# A minibinder for TsaE, one candidate at a time

How can a small protein cover a surface where hydrophobic side chains sit among carboxylates? Burying the former is favorable, but the latter give up water at a cost unless they find polar partners. This is the problem posed by a largely helical site on the tRNA threonylcarbamoyladenosine biosynthesis protein TsaE from Apibacter.

Target sequence: MDFVINTFFDLDYVAKKIISNSKYKIFILNGNLGSGKTTLVKYLCKTLDCTDTVTSPTFSLVNEYLSPSGRIFHFDLYRIKCIEELINIGFYEYIDSGNYCFIEWPDICINELPEHHKILLNLINQNRHITFK

The starting minibinder, 94 residues long, faces the site with its β-strands: HSGVKARVDKVQANIYYIPEKPFYIVSIMIAILTERDGEETKKRYRHFFVVPADNPDNFTLYKPTPNIDPEARELVKKAVEKTVELAKKVLKAQ

Folding the sequences together gives this model.
């Protein structure tokens, strides 16, 4: 599924379509800096009825949010250098917990992930393009 | 026995080289499907081993594994042991 984002309504609609068409609770987000990964996670969490403030986990590596359906885990792995660092922060305990996981900068963990969805964000001519698989 | 059936659904292993120390991390994931009263559930059990680069027979646990459900315990044990032996062969061929 492919989307072009022009307004905040478009993001709310895209997040709803992603969640309603999802089979798995693990989502990887790929896109360059400024492509809107954290903003999309905000709308995904809103769709899951989360009331916490969604912010970038760049420094914390993981943020945890509450929703009526359980915990939501939000990762930014940009600064992670090796698998040992992932193991030490307990990453795989979150991934195997059965809760929603939104993973920004997922390259270091890709070979260890169970079944998951992929979200690609691109900025093309000042418009956000989102691909969901 | 009493209406609980378990089977291995998937075995996945990856080997990571850590040059700074040097050693390998061997990641082994065993997925178990359990059927109880007509309902299937899947649970994943991960083992991480540290293996010295100069002694590929020496597998030690990197972190304690979580508890394994009783119905899966022997299945996971056997799958991990088999996978460790395969990983030793791969590492020795390096």
């Amino acid at each position: 599924m492919d989307f072009v984002i022009n307004t905040f309504f478009d993001l709310d609609y895209v997040a709803k379509k992603i969640i309603s068409n999802s089979k798995y609770k693990i989502f990887i987000l790929n896109g360059n800096l400024g492509s809107g990964k954290t903003t999309l996670v905000k709308y995904l969490c809103k769709t899951l009825d989360c009331t916490d403030t969604v912010t970038s986990p760049t420094f914390s590596l993981v943020n945890e949010y509450l929703s009526p359906s359980g915990r939501i885990f939000h990762f930014d792995l940009y600064r992670i250098k090796c698998i040992e660092e992932l193991i030490n922060i307990g990453f795989y305990e979150y991934i195997d917990s059965g809760n929603y996981c939104f993973i920004e900068w997922p390259d270091i963990c890709i070979n260890e992930l169970p079944e998951h969805h992929k979200i690609l964000l691109n900025l093309i001519n000042q418009n956000r393009h989102i691909t969901f698989k | 026995h009493s209406g609980v059936k378990a089977r291995v659904d998937k075995v996945q292993a990856n080997i990571y080289y850590i040059p700074e120390k040097p050693f390998y991390i061997v990641s082994i994931m065993i997925a178990i499907l359990t059927e109880r009263d007509g309902e299937e559930t899947k649970k994943r059990y991960r083992h991480f081993f540290v293996v010295p680069a100069d002694n590929p027979d020496n597998f030690t646990l990197y972190k304690p594994t979580p508890n394994i459900d009783p119905e899966a315990r022997e299945l996971v044990k056997k799958a991990v042991e088999k996978t460790v032996e395969l990983a030793k062969k791969v590492l020795k061929a390096q």

Every statement about binding here, like every structure, comes from computation rather than experiment. Each candidate carries one or more replacements and is compared with the parent, the best design so far.

## A53L

Engagement of the target by the A53L candidate is predicted to stay about the same. Neither alanine nor leucine at this binder loop position makes lasting contact with the target. The starting design remains the parent.

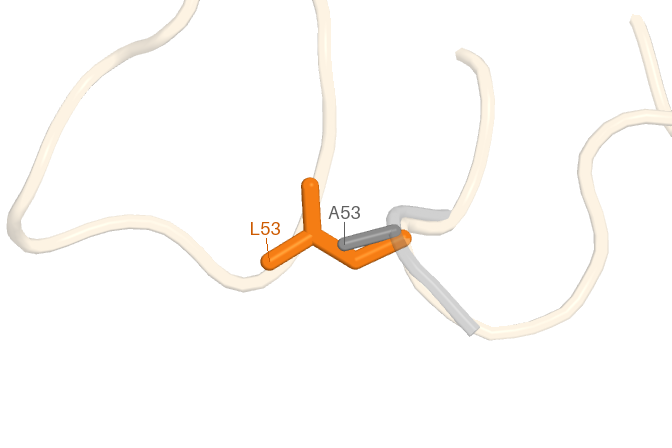
A53L, with no target residue near enough to draw; close-ups show old side chains in gray, new ones in orange and target residues in blue. These views use one predicted model apiece and draw its polar contacts as dashes; the description keeps to bonds found in a majority of the models.

## R44F/R46Q

Following R44F/R46Q, the target is expected to be bound far worse. On the parent's third strand, R44 rests against target D96 and P114. Binder R46 lies against target Y92 and D96, forms salt bridges with D96 and E112, and hydrogen-bonds to the E112 backbone. The candidate has no reliable pose and is dropped. Removing positive charge beside these acids probably hurts, though the two replacements cannot be separated here.

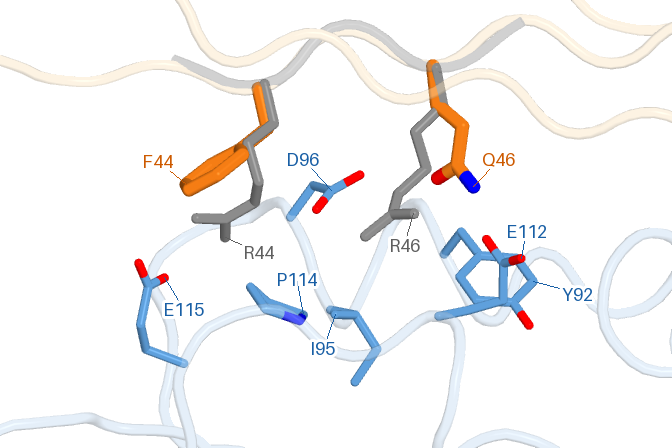
R44F/R46Q laid onto the parent's pose, with target Y92, D96, E112 and P114.

## N14A

The N14A candidate shows poorer predicted binding. On the binder's first strand, N14 hydrogen-bonds to target E112 and the backbone of target N111. Alanine has no polar side chain and only grazes E112, which likely explains the loss. Asparagine stays.

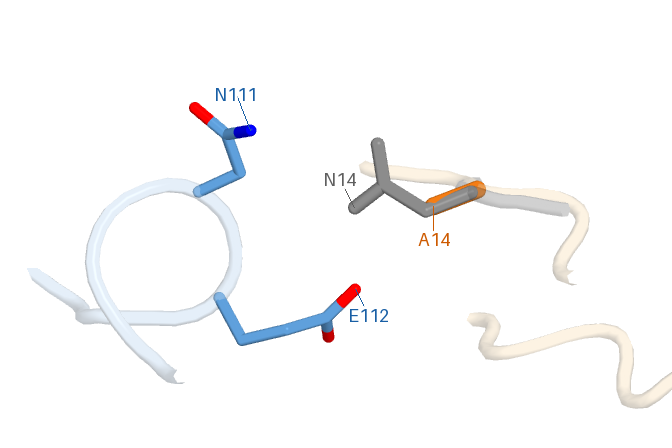
N14A beside target N111 and E112.

## Q12A/I18T

Q12A/I18T has essentially no expected effect on affinity. In the parent's first strand, Q12 hydrogen-bonds to the backbone of target N111, and I18 brushes target I83 and E84. Neither new residue holds a contact, and binder N14 also loses its bond to N111. Those backbone bonds therefore seem dispensable. The parent is kept.

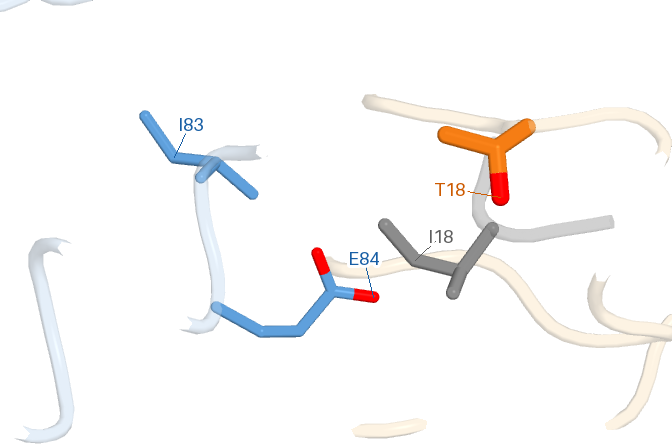
I18T beside target I83 and E84.

## F48R

Under F48R, modelled affinity moves downward. On the binder's third strand, F48 sits against target I87 and Y92. Arginine keeps the I87 contact and adds a salt bridge to target E112, but leaves Y92. Even at this acidic site, an extra charge pair apparently cannot make up for the ring, and the candidate is set aside.

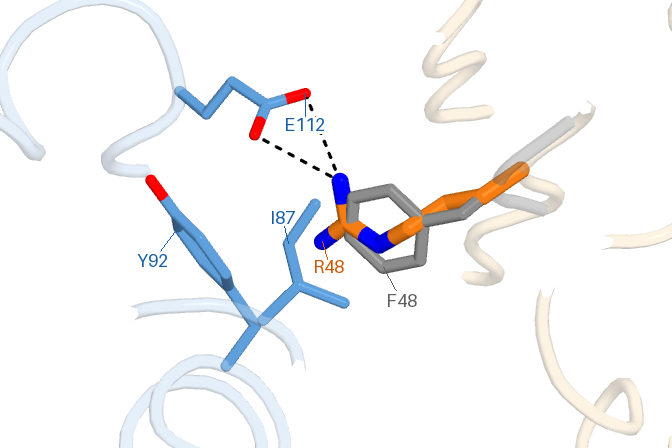
F48R with target I87, Y92 and E112.

## F48D

Engagement by the F48D candidate is predicted to wane, so it is discarded. With no dependable pose, its contacts are unknown. Plausibly, a short, charged aspartate cannot cover target I87 and Y92 as phenylalanine does.

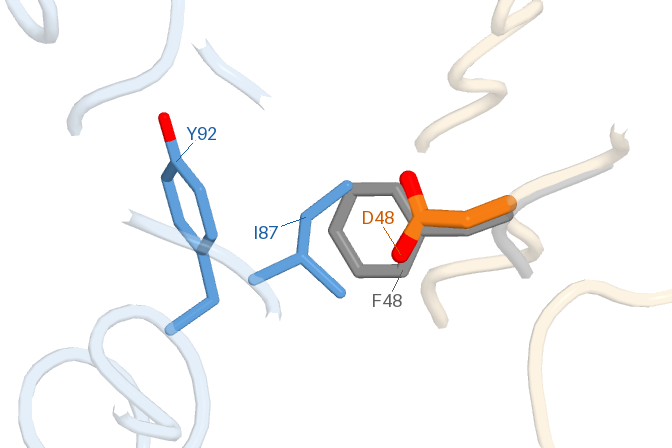
F48D with target I87 and Y92.

## Y16W/K63M

Following Y16W/K63M, the target is expected to be bound about as well as by the parent. On the first strand, tryptophan keeps tyrosine's packing against target I83 and E112 and its hydrogen bond to E112, while also reaching target I108. On the fourth strand, methionine meets target I87 as lysine does. Elsewhere, binder Y62 loses its hydrogen bond to target N88, and binder D9 approaches the like-charged target E115. Gains and losses may cancel, and the parent stands.

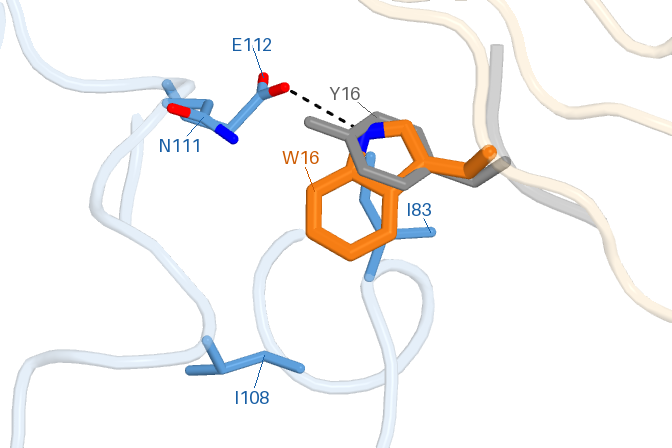
Y16W with target I83, I108, N111 and E112.

## N14S/E20D

The N14S/E20D candidate shows poorer computed binding and is dropped. Serine still hydrogen-bonds to target E112 but misses the N111 backbone, and binder R46 stops packing against target D96. Binder loop position 20 has no lasting contact either way, making N14S the likelier cause. Yet Q12A/I18T loses the same backbone bond without penalty, so that bond alone is an incomplete explanation.

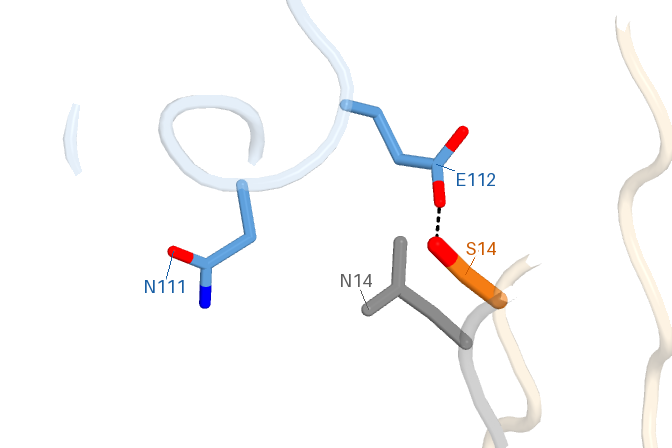
N14S beside target N111 and E112.

## Q12P

Q12P has no appreciable predicted effect on affinity. Proline makes no lasting contact, and the bonds from binder positions 12 and 14 to the target N111 backbone vanish again, reinforcing the inference that they are optional. The parent is unchanged.

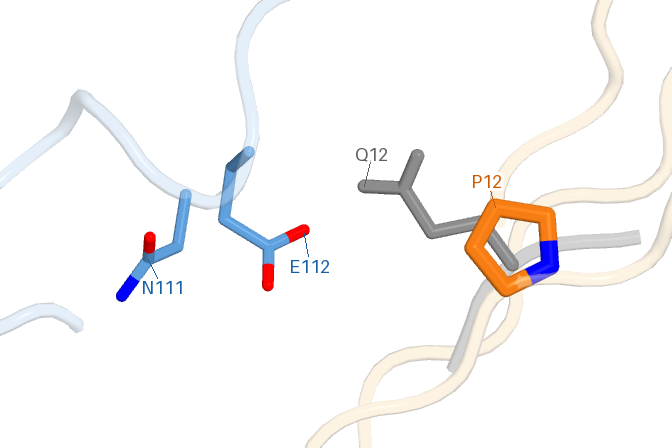
Q12P beside target N111 and E112.

## I25V/R46E

Under I25V/R46E, predicted affinity falls steeply. Valine shortens the binder's second-strand I25, which touches target I87. Glutamate puts negative charge where arginine pairs with target D96 and E112. Repulsion is a reasonable guess, but there is no trustworthy pose to check. Neither replacement is kept.

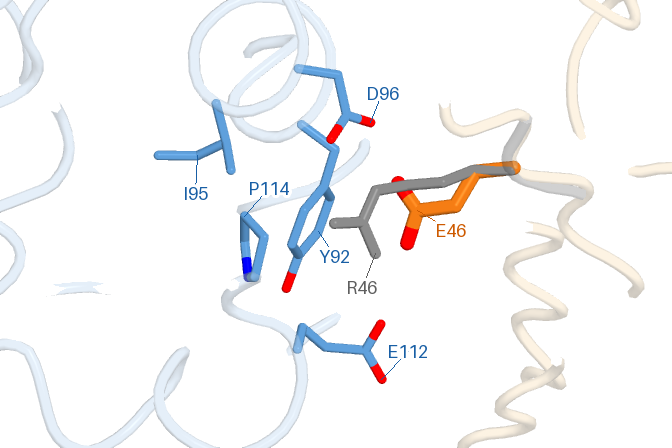
R46E laid onto the parent's pose, with target Y92, D96 and E112.

## F48M

Engagement by the F48M candidate is computed to weaken. Methionine still touches target I87 and Y92, but the surroundings shift. Binder R46 loses its packing against target D96 and its bond to the E112 backbone, binder Y62 loses its bond to target N88, and binder D9 nears target E115. New contacts, from binder I18 to target E84 and binder K63 to target E93, apparently do not compensate. The rigid ring may help seat its neighbors, and F48 stays.

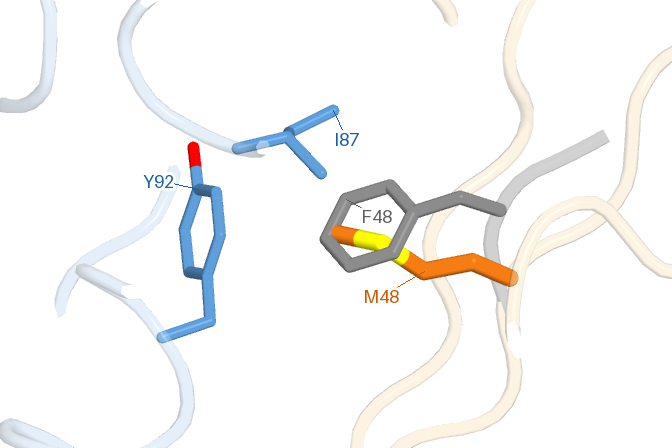
F48M with target I87 and Y92.

## R44V/R46D

Following R44V/R46D, the target is predicted to be bound far worse. The candidate cannot be placed reliably and is discarded. Both arginines that meet target D96 are gone, and aspartate probably repels the acids that binder R46 attracts.

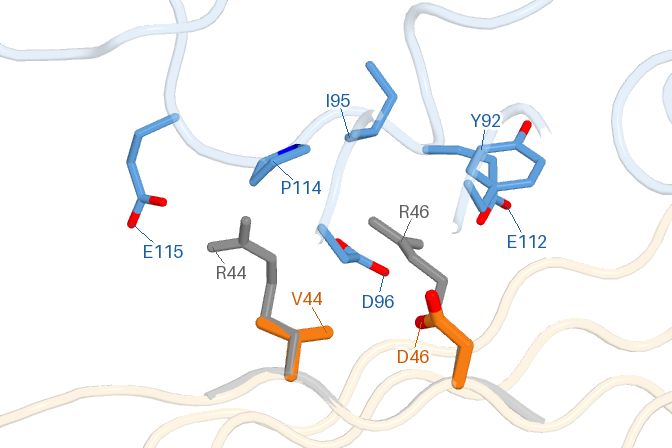
R44V/R46D laid onto the parent's pose, with target Y92, D96, E112 and P114.

## Y16W/S27R

The Y16W/S27R candidate shows far poorer modelled binding and is rejected. In the parent, Y16 and the second-strand S27 both hydrogen-bond to target E112, whereas the candidate's pose is uncertain. Because Y16W is tolerated alongside K63M, suspicion falls on S27R. Arginine may be too large for this spot despite its complementary charge.

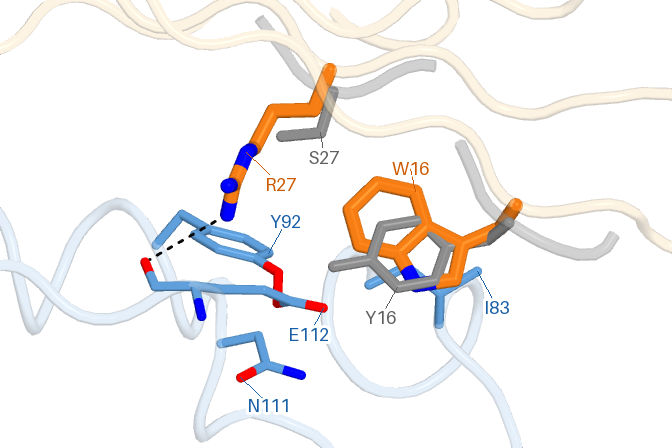
Y16W/S27R with target I83, Y92, N111 and E112.

## I25K/R46W

The expected effect of I25K/R46W on affinity is severely detrimental. No convincing pose emerges. Lysine brings charge to a position facing the hydrophobic target I87, and tryptophan cannot form arginine's salt bridges to target D96 and E112. Either could contribute, and neither is retained.

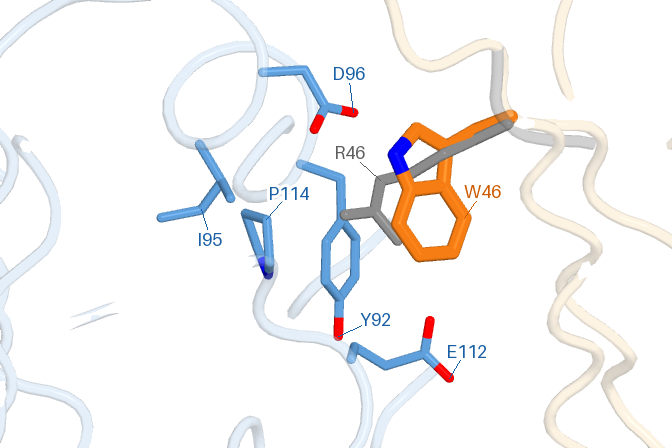
R46W laid onto the parent's pose, with target Y92, D96 and E112.

## P64Q

Under P64Q, predicted affinity moves upward. Neither residue at this fourth-strand position holds a target contact, so direct contacts do not explain the gain. Removing proline may relax the backbone beside binder Y62 and K63. This candidate becomes the parent.

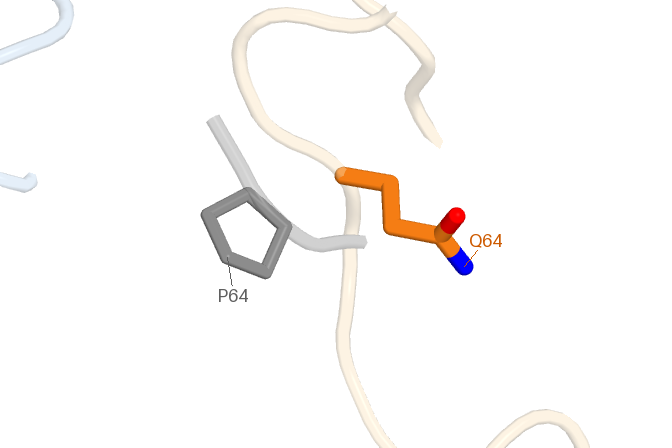
P64Q, with the old binder laid onto the new pose and no target residue near enough to draw.

## N14D/Y62R

Engagement by the N14D/Y62R candidate is expected to wane. Aspartate gives up asparagine's hydrogen bonds and puts a like charge near target E112. Arginine keeps tyrosine's bond to target N88 but loses its packing against target E84 and I87. Both could be costly, and the P64Q parent stays.

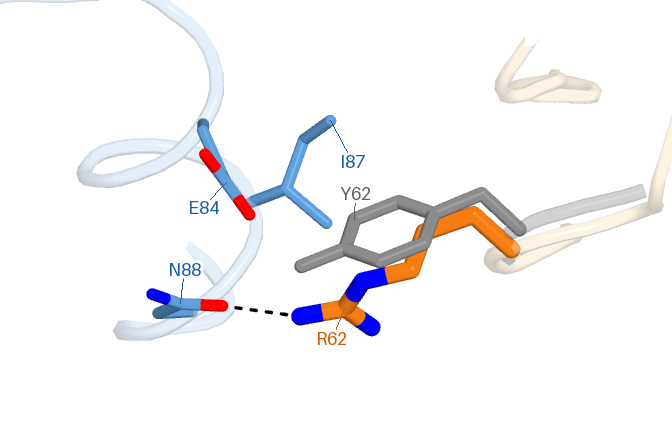
Y62R with target E84, I87 and N88.

## R46V

Following R46V, the target is predicted to be bound far worse. Valine merely skims target E112, losing arginine's salt bridges, backbone hydrogen bond and packing against target Y92 and D96. A new salt bridge from binder K63 to target E93 does not rescue it. This candidate isolates position 46, suggesting that losing this arginine could account for much of the damage in the paired replacements. R46 stays.

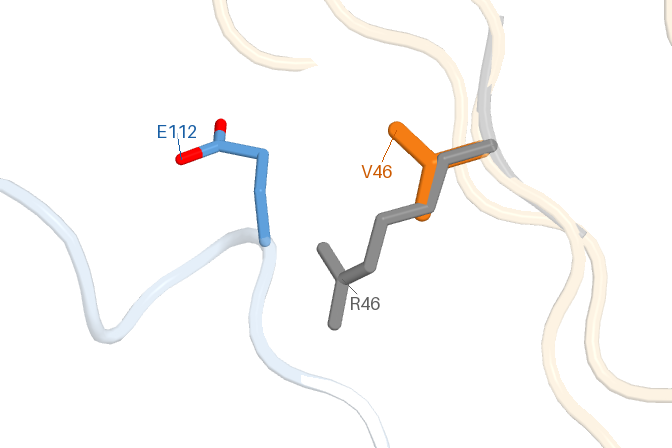
R46V beside target E112, with the old binder laid onto the new pose.

## Y16F/I18N

The Y16F/I18N candidate shows better predicted binding. Phenylalanine still lies against target I83 and E112, without tyrosine's hydrogen bond. Binder I18, which only brushes target C82 in this parent, becomes an asparagine that hydrogen-bonds to target E84. Binder F23 gains packing against E84 while binder Y62 loses it, and the salt bridges from binder K21 to target E84 and binder R46 to target E112 disappear. The new hydrogen bond may help, but neither replacement is tested alone. Both pass into the new parent.

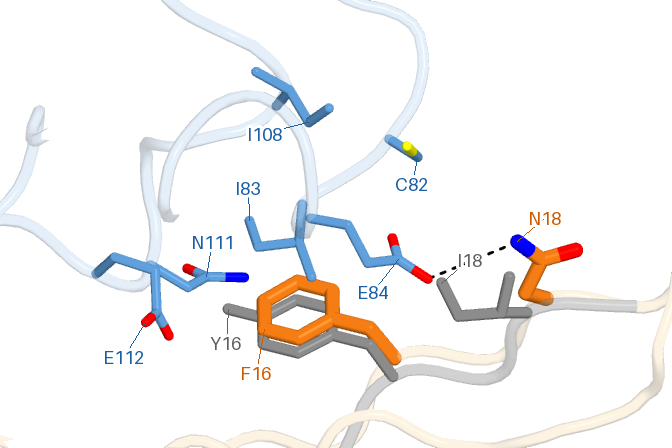
Y16F/I18N with target C82, I83, E84 and E112.

## T34S/N67K

The computed effect of T34S/N67K on affinity is beneficial. Neither binder position, 34 on the second strand or 67 in a loop, has a lasting target contact before or after. Binder T65, however, now packs against and hydrogen-bonds to target E93, while binder R46 loses its packing against target D96. The benefit appears indirect and cannot be assigned to either replacement. Both are carried forward.

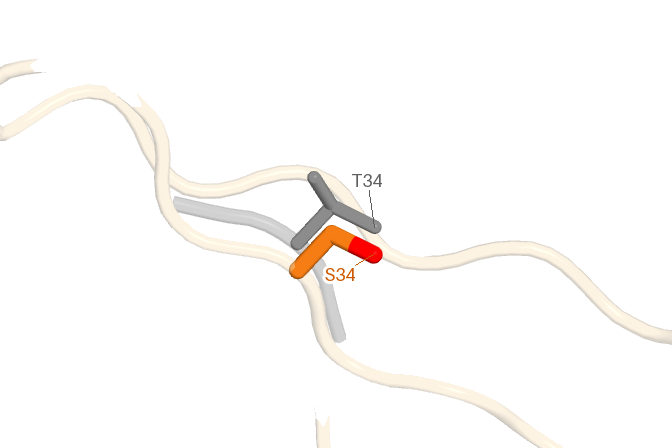
T34S, with no target residue near enough to draw.

## The final design

The best design combines Y16F/I18N/T34S/P64Q/N67K. It is predicted to bind far better than the starting design, and its interface is modelled with confidence.

Final sequence: HSGVKARVDKVQANIFYNPEKPFYIVSIMIAILSERDGEETKKRYRHFFVVPADNPDNFTLYKQTPKIDPEARELVKKAVEKTVELAKKVLKAQ

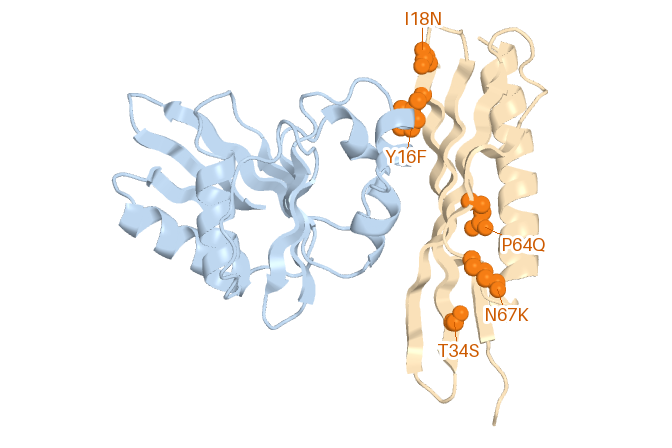
The final complex, with the target in pale blue, the binder in pale orange and side chains that differ from the start as orange spheres.

## What this target wants

Above all, the predictions favor arginine at binder position 46, which in the final design pairs with target D96, lies against target Y92 and bonds to the backbone of target E112. Beside it, they favor phenylalanine at 48 over target I87 and Y92. Binder F16, F23, I25 and Y62 extend the packing across target I83, E84 and I87, and position 16 appears to accept different aromatic rings.

The favored design also gives the target's acids neutral hydrogen-bond partners: binder N14 and S27 for E112, binder N18 for E84, and binder T65 for E93. Positions without direct contact can matter too, as glutamine at 64 suggests.

The predictions argue against replacing binder R46, trading F48 for a charged or flexible side chain, or shrinking N14. Less certainly, since the evidence comes from paired replacements, they disfavor an acid at 14 and a bulky residue at 27. Added positive charge alone is not enough on this acidic surface, and it seems to help only where the side chain also fits.